The target was a PD(D/E)XK endonuclease domain-containing protein from Halobacteria, possibly one domain of a longer chain. The binder was a minibinder of 86 residues, built largely from helices.

Target sequence: MNTSRRGDETEATILGALMALGCSVSVPFGDSDRYDLIVDDSEALHRVQCKTGNWVNGAIRFNLYSSTVVEGSRVDAEYTPDEIDAYAVYSPETKRVYWIPISDTGAGEMRLRVEDPHPKAPKSRINWASDYLVTEQFD
Starting design: DLEEMLKELKNLLKYLEERKNSKEFEDLRKRIKKLIKKVEKAIKNGDEDDADYNFFEEYEDIFDDIVKLAEKKGLLKEFEEFLDAQ

Folding the sequences together gives this model.
Amino acid sequence: MNTSRRGDETEATILGALMALGCSVSVPFGDSDRYDLIVDDSEALHRVQCKTGNWVNGAIRFNLYSSTVVEGSRVDAEYTPDEIDAYAVYSPETKRVYWIPISDTGAGEMRLRVEDPHPKAPKSRINWASDYLVTEQFD
Amino acid sequence: DLEEMLKELKNLLKYLEERKNSKEFEDLRKRIKKLIKKVEKAIKNGDEDDADYNFFEEYEDIFDDIVKLAEKKGLLKEFEEFLDAQ
């Protein structure tokens, strides 16, 4: 499965999950916007970037930037609060959708821990995947 | 906080400095040294909240990779004993 096809499946899965939670979902016309969806939860409109999570060491990882190729070179562009309000992340491994407000993100990449870390691992600032389940955001 | 993180990173670096028998340990040492410098700079600049958020994720990644490498090399028990002694 190529990356374009996988991205389409992720977007469709996220759209379906949000509609099942009672949101109205719109897809922007064209391809110039930095978000994939507009999500109306009856309180606000959210500009949402969809991501497929990657499984690494018992955690879900996703990039906080887009990557393109310009004149043969890779160009990464961080998403900003001016462009999007949240990430919606689908994990093929957990089969769940996660909602991460952009204000909760740092830079580069973010990970959502699913499996318990080694007992002696640092635990002071773990982003638990269960805290970001989309079902926990729109109750 | 960043100061406690810095202490823990320095302890991990000490562990890795004692094990110079593969490229993989060399790569981990380089990653920790780079993170230590970033954390030291952030402490000096007073940039605790945002910096702590990003640095913890990098620290978490490095720790997981140390555990995986120690398991691969049959050193996990020795690594755990090192941590208990700190």

Each verdict on binding here is a computed one, drawn from how a structure prediction model rated the interface, and the structures are modelled too; nothing was measured.

In the starting model, helix 3 of the binder lay across the target and helix 4 touched one edge. Along helix 3, the binder's Glu60, Asp61 and Asp64 faced a basic patch made by the target's Arg61, Arg111 and Arg113. Tyr53 and Asn54 sat near one end, by target residues 104 to 107, Arg125 and Asn127. Phe56, Tyr59 and Phe63 covered the target's loop around Pro122. On helix 4, Glu80 met His118, while Leu83 and Asp84 met Lys120. This design was the first parent.

The first candidate carried N54M, E60D, D64Y and E80K. It was far inferior by the score, so the parent stayed. In the parent, Asn54 hydrogen-bonded to the backbone of Ala107, Glu60 and Asp64 both paired with Arg113, Asp64 also paired with Arg111, and Glu80 hydrogen-bonded to His118. The model settled on no reliable docking for the candidate, so its new contacts cannot be read. One likely factor was D64Y, which took a negative charge away from two arginines.

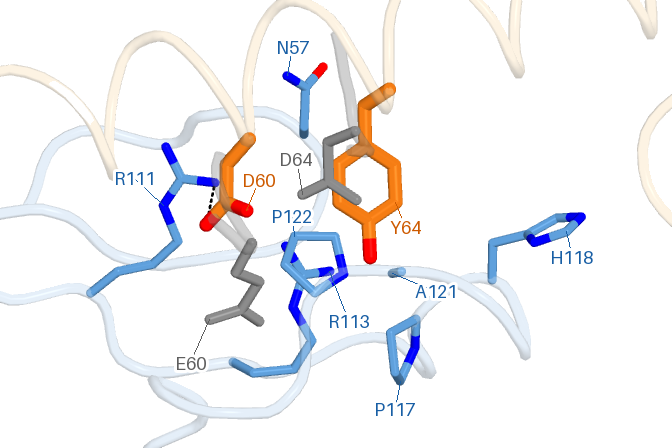
Close-up of D64Y and E60D near the target's Asn57, Arg111 and Arg113, with the old side chains gray, the new ones orange and the target blue. Dashes in these pictures mark polar contacts in a single prediction; the text goes by what most predictions agree on, which may be fewer bonds.

The next candidate combined Y53S, E60W, K68Y and D84L. It came out far behind in the prediction, and the parent was kept. Tyr53 had contacted Thr105, Gly106 and Arg125 and hydrogen-bonded to Asn127 and the backbone of Asp104; Asp84 had a salt bridge with Lys120; Lys68 only grazed Asn57. Again no dependable pose emerged. E60W and D84L each removed an acid facing a basic target residue, which probably hurt, though the four changes cannot be separated.

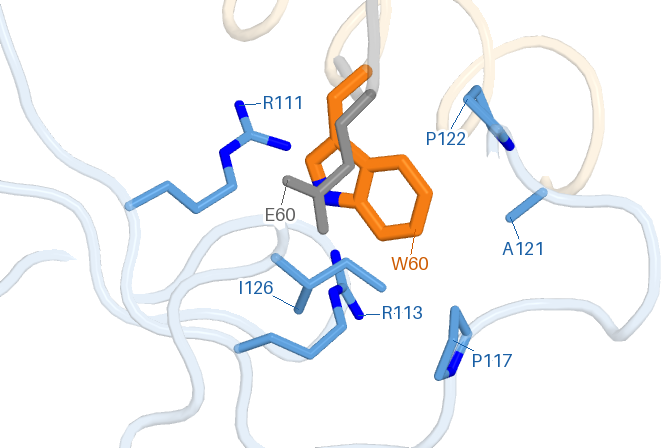
Close-up of E60W near the target's Arg111, Arg113 and Pro122.

F63I and D65L, both on helix 3, made up the following candidate. By the score it was inferior by a wide margin, and the parent remained. Phe63 had rested against Lys120, Ala121 and Pro122, and Asp65 had hydrogen-bonded to Asn57. The candidate's own contacts were too uncertain to describe. Leucine cannot make a side-chain hydrogen bond, which may have cost the Asn57 contact, but isoleucine's loss of the aromatic ring could equally have mattered.

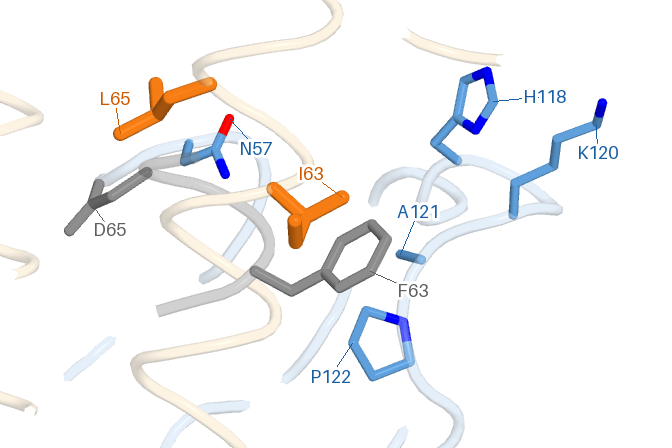
Close-up of F63I and D65L near the target's Asn57, Lys120, Ala121 and Pro122.

Another candidate paired D64A on helix 3 with E80Q on helix 4. The prediction put it far behind, so nothing was carried forward. Asp64 had packed on Asn57 and formed salt bridges with Arg111 and Arg113; Glu80 had touched and hydrogen-bonded to His118. No trustworthy pose was found. Alanine has no charge to offer the arginines, a plausible reason for the drop, while glutamine at 80 could still hydrogen-bond but had lost its charge.

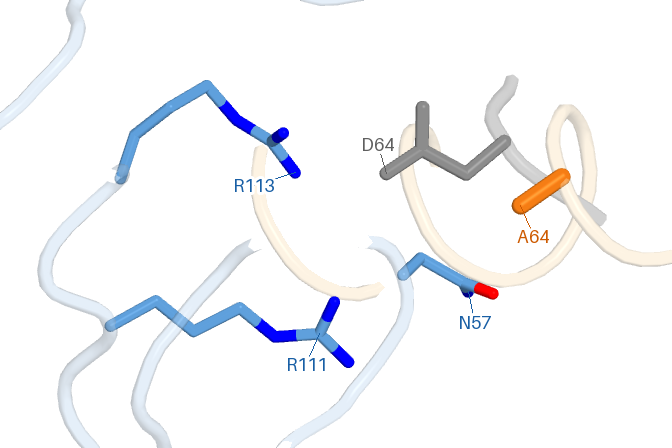
Close-up of D64A near the target's Asn57, Arg111 and Arg113.

Then came R19Q in a loop, I32V on helix 2, and Y53Q and E58K on helix 3. This candidate was superior by the score and became the new parent with all four substitutions. Residues 19, 32 and 58 had no steady target contact before or after. At 53, the tyrosine's contacts with Asp104, Thr105, Gly106 and Asn127 gave way to a glutamine hydrogen bond to the backbone of Arg125, and the unchanged Glu60 gained a salt bridge with Arg111. The contacts do not clearly explain the gain, since the new residue 53 touched less of the target, and no single substitution can claim it.

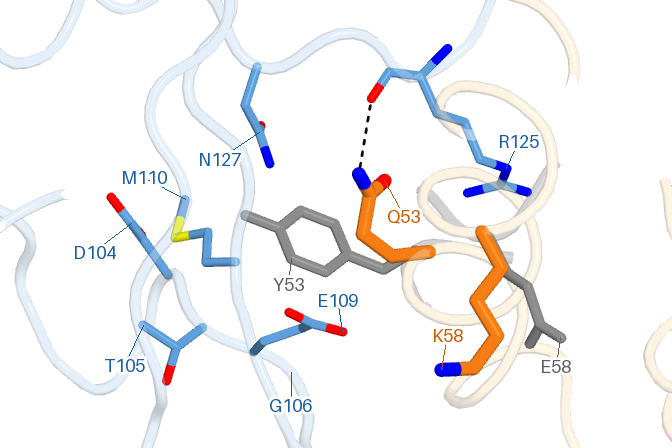
Close-up of Y53Q and E58K near the target's Asp104, Thr105, Arg125 and Asn127.

From this new parent, a candidate was made with Q53T and E80S. It fell far behind in the prediction, leaving the parent in place. Gln53 had been hydrogen-bonded to the backbone of Arg125, and Glu80 to His118. The model gave no firm pose for the replacements. Both new side chains are shorter than the old ones, so each may have struggled to reach its partner, even though threonine and serine can hydrogen-bond.

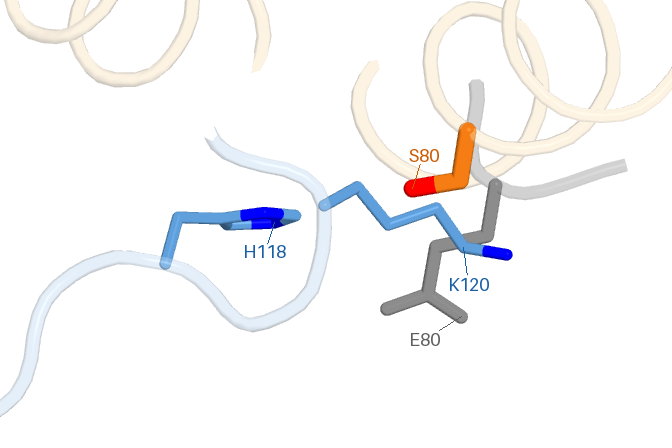
Close-up of E80S near the target's His118 and Lys120.

Helix 4 alone was altered in the next candidate, by L76P and L83V. It was far inferior by the score and was set aside. Leu76 had made only marginal contact with His118, whereas Leu83 had packed against Lys120. The docking could not be modelled with confidence. Proline usually disrupts a helix, so L76P may have disturbed the segment that presents Leu83, but the trial does not isolate it from L83V.

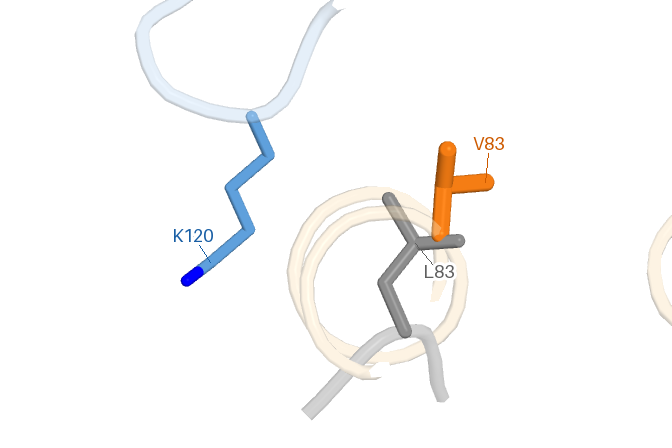
Close-up of L83V near the target's Lys120, with the variant laid onto the earlier design's pose.

F56P on helix 3 was joined with L83I on helix 4. The candidate ended up far behind in the prediction, and the parent held. Here the new contacts were visible: Phe56 had covered Pro122, Lys123, Arg125 and Ile126, but Pro56 kept only Arg125, and Ile83 made only slight contact with Lys120. Nearby, Gln53 and Glu57 lost their hydrogen bonds to the backbones of Arg125 and Arg111. A proline within helix 3 probably disturbed its neighbors as well as removing an aromatic ring.

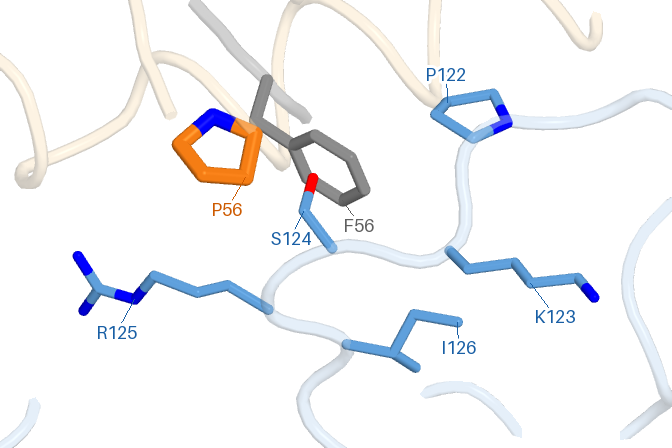
Close-up of F56P near the target's Pro122, Lys123, Arg125 and Ile126.

Four helix 3 substitutions followed together: D52E, Y59W, E60S and V67T. By the score the result was greatly inferior, and the parent was retained. Glu52 kept the salt bridge and packing with Arg125, Trp59 still lay on Pro122, and Thr67 still touched His118. The clearest change was at 60, where salt bridges with Arg111 and Arg113 became a single hydrogen bond to Arg111. Serine's lack of charge offers a reasonable, unproven explanation. Glu57 also lost its packing on Met110, while its backbone gained a hydrogen bond to Arg111.

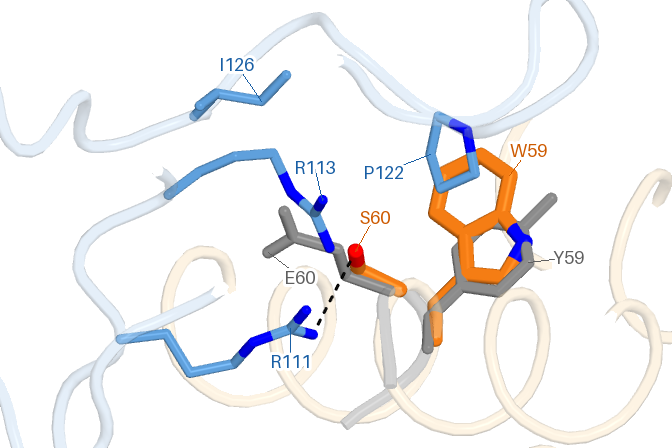
Close-up of E60S and Y59W near the target's Arg111, Arg113 and Pro122.

D52W and K58Q, again on helix 3, formed the next candidate. It was inferior by the score, by a smaller margin than the earlier losses, and the parent stayed. Asp52 had packed on Arg125 and formed a salt bridge with it; Trp52 kept the packing alone. Residue 58 had no steady contact in either form. The missing charge pair at 52 probably explains at least part of the decline.

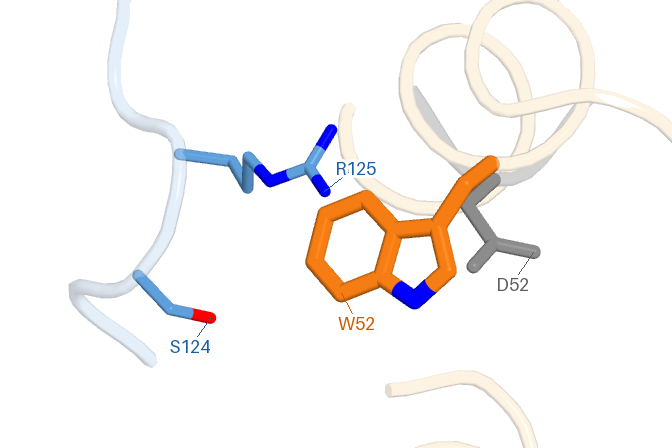
Close-up of D52W near the target's Ser124 and Arg125.

Y59E on helix 3 and E80I on helix 4 were tried next. The candidate came out far behind in the prediction and was not adopted. Tyr59 had packed on Pro122, and Glu80 had contacted and hydrogen-bonded to His118. No clear pose was available for the new pair. Isoleucine cannot make the side-chain hydrogen bond that Glu80 made, but Y59E also replaced an aromatic ring with a charge, so the blame cannot be divided.

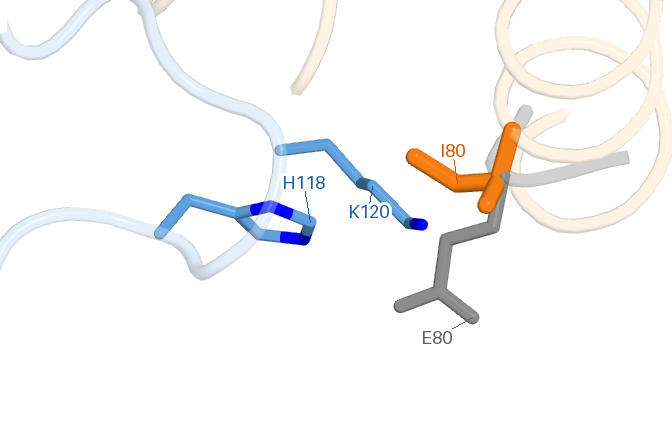
Close-up of E80I near the target's His118 and Lys120.

One candidate changed four acids on helix 3 at once: D52H, E57M, E60A and D64L. It was inferior by a large margin in the score, and the parent was unchanged. Asp52 had paired with Arg125, and Glu60 and Asp64 with Arg111 and Arg113; Glu57 had hydrogen-bonded to Asn127 and the backbone of Arg111. The model offered no pose worth reading. Stripping so much negative charge from a face that meets arginines was probably costly.

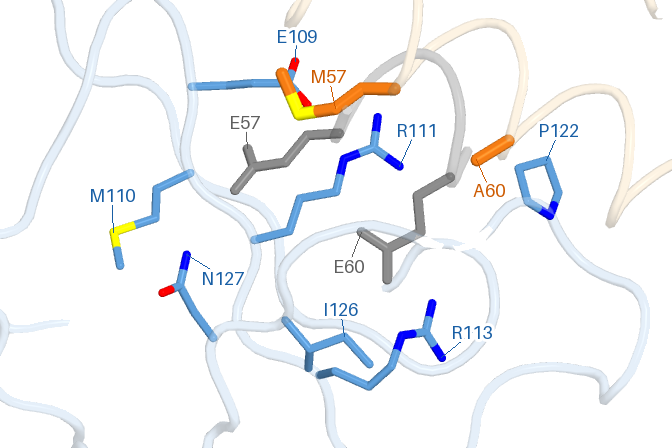
Close-up of E57M and E60A near the target's Met110, Arg111, Arg113 and Asn127.

E60K and V67M came next, both on helix 3. This candidate, too, was far behind in the prediction, and the parent carried on. Glu60 had bridged Arg111 and Arg113, and Val67 had packed on His118. The new interface was not resolved confidently. Lysine would bring a positive charge toward two arginines, so repulsion is a likely contributor; the part played by methionine is unknown.

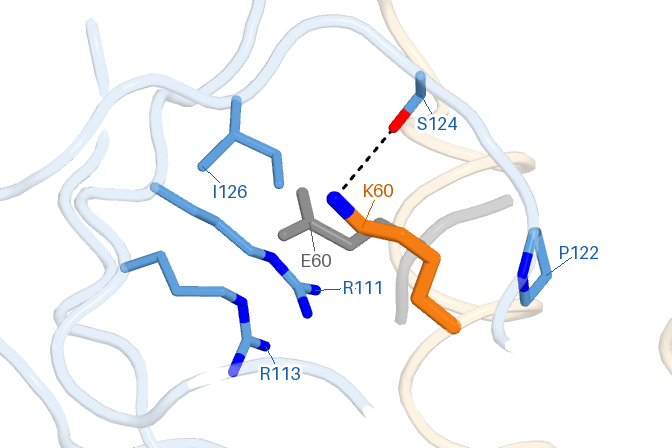
Close-up of E60K near the target's Arg111 and Arg113.

The next candidate brought together E60Q, F63I, E80I and L83Q. It was far inferior by the score and was dropped. In the parent, Glu60 held its two arginines, Phe63 covered His118, Lys120, Ala121 and Pro122, Glu80 hydrogen-bonded to His118, and Leu83 packed on Lys120. Their replacements had no reliable modelled contacts. Glutamine resembles glutamate in size but cannot form a salt bridge, which may have mattered, though three other contacts changed with it.

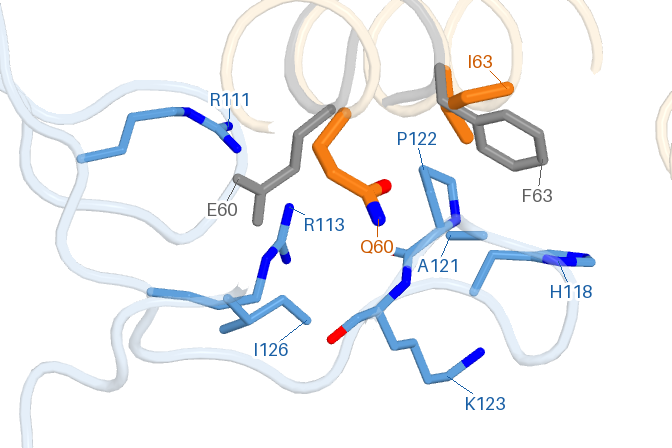
Close-up of E60Q and F63I near the target's Arg111, Arg113, His118 and Pro122, with the variant laid onto the earlier design's pose.

D52K and E57I were then placed on helix 3. The prediction set this candidate far behind, and the parent survived. Lys52 had no steady target contact, in place of Asp52's salt bridge with Arg125. Ile57 packed only on Glu109, without Glu57's hydrogen bonds to Asn127 and the Arg111 backbone. Gln53 also lost its hydrogen bond, and Phe56 exchanged Ile126 for Ser124. Like charges at Lys52 and Arg125 probably contributed.

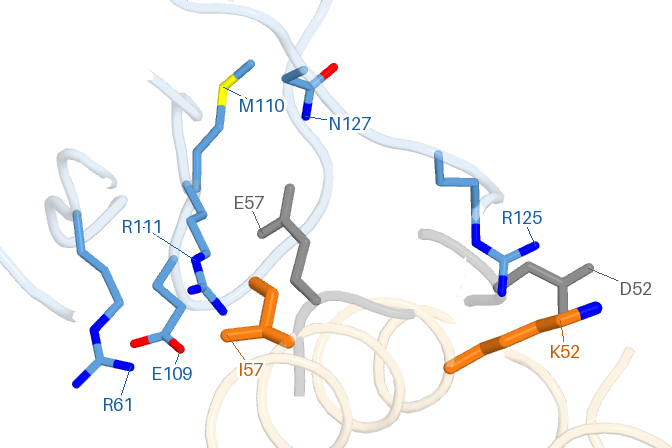
Close-up of E57I and D52K near the target's Glu109, Arg111, Arg125 and Asn127.

The last candidate carried D52E and D61E, which lengthened two acids on helix 3. It came out ahead in the prediction and replaced the parent. Glu52 kept the packing and salt bridge with Arg125. Glu61 kept its salt bridge with Arg61 and, in place of the one with Arg111, packed on Val56 and Arg111. The longer side chain may have allowed that added contact while preserving the charge, but the two substitutions were not tested apart.

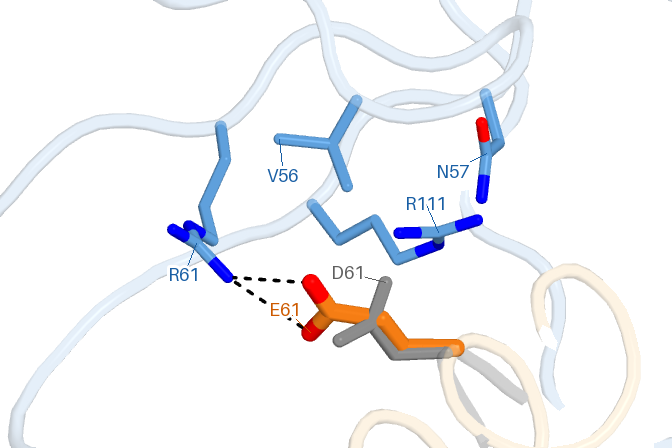
Close-up of D61E near the target's Val56, Arg61 and Arg111.

This final candidate was the overall best, and by the score it was far superior to the starting design. It carried R19Q, I32V, D52E, Y53Q, E58K and D61E.

Final design: DLEEMLKELKNLLKYLEEQKNSKEFEDLRKRVKKLIKKVEKAIKNGDEDDAEQNFFEKYEEIFDDIVKLAEKKGLLKEFEEFLDAQ

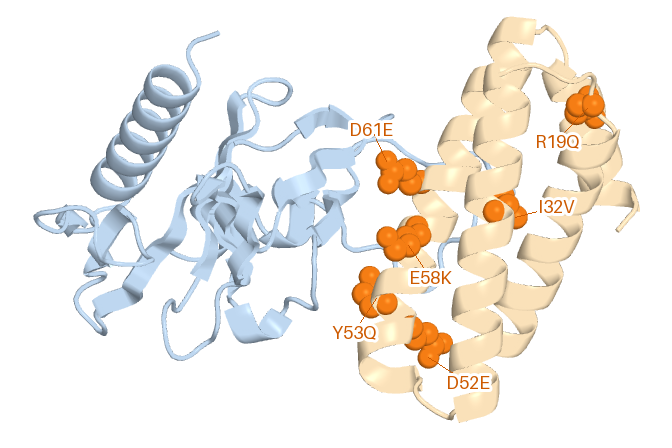
The whole final complex, with the target pale blue, the binder pale orange and the side chains that differ from the start shown as orange spheres.

For this target, the predictions favor a binder helix that is acidic where it meets arginines. Positions 60 and 64 are best kept as Glu and Asp for Arg111 and Arg113; every neutral or basic replacement tried there sat in a losing candidate, as did the shorter E60D. Position 61 suits an acid for Arg61, and position 52 an acid for Arg125. Glutamate at 52 appeared in both a losing and a winning set, so its advantage over aspartate is unsettled. Glu57 is worth keeping for its hydrogen bonds, and Gln53 belonged to a winning set, though its own share is unknown.

Around Pro122, the predictions favor aromatic side chains at 56, 59 and 63. On helix 4, they favor Glu80 for His118, with Leu83 and Asp84 for Lys120. What to avoid is positive charge facing the arginines, loss of the acids that pair with them, and proline within the contacting helices. Most of these substitutions were tried in company, so the lessons for single positions remain tentative.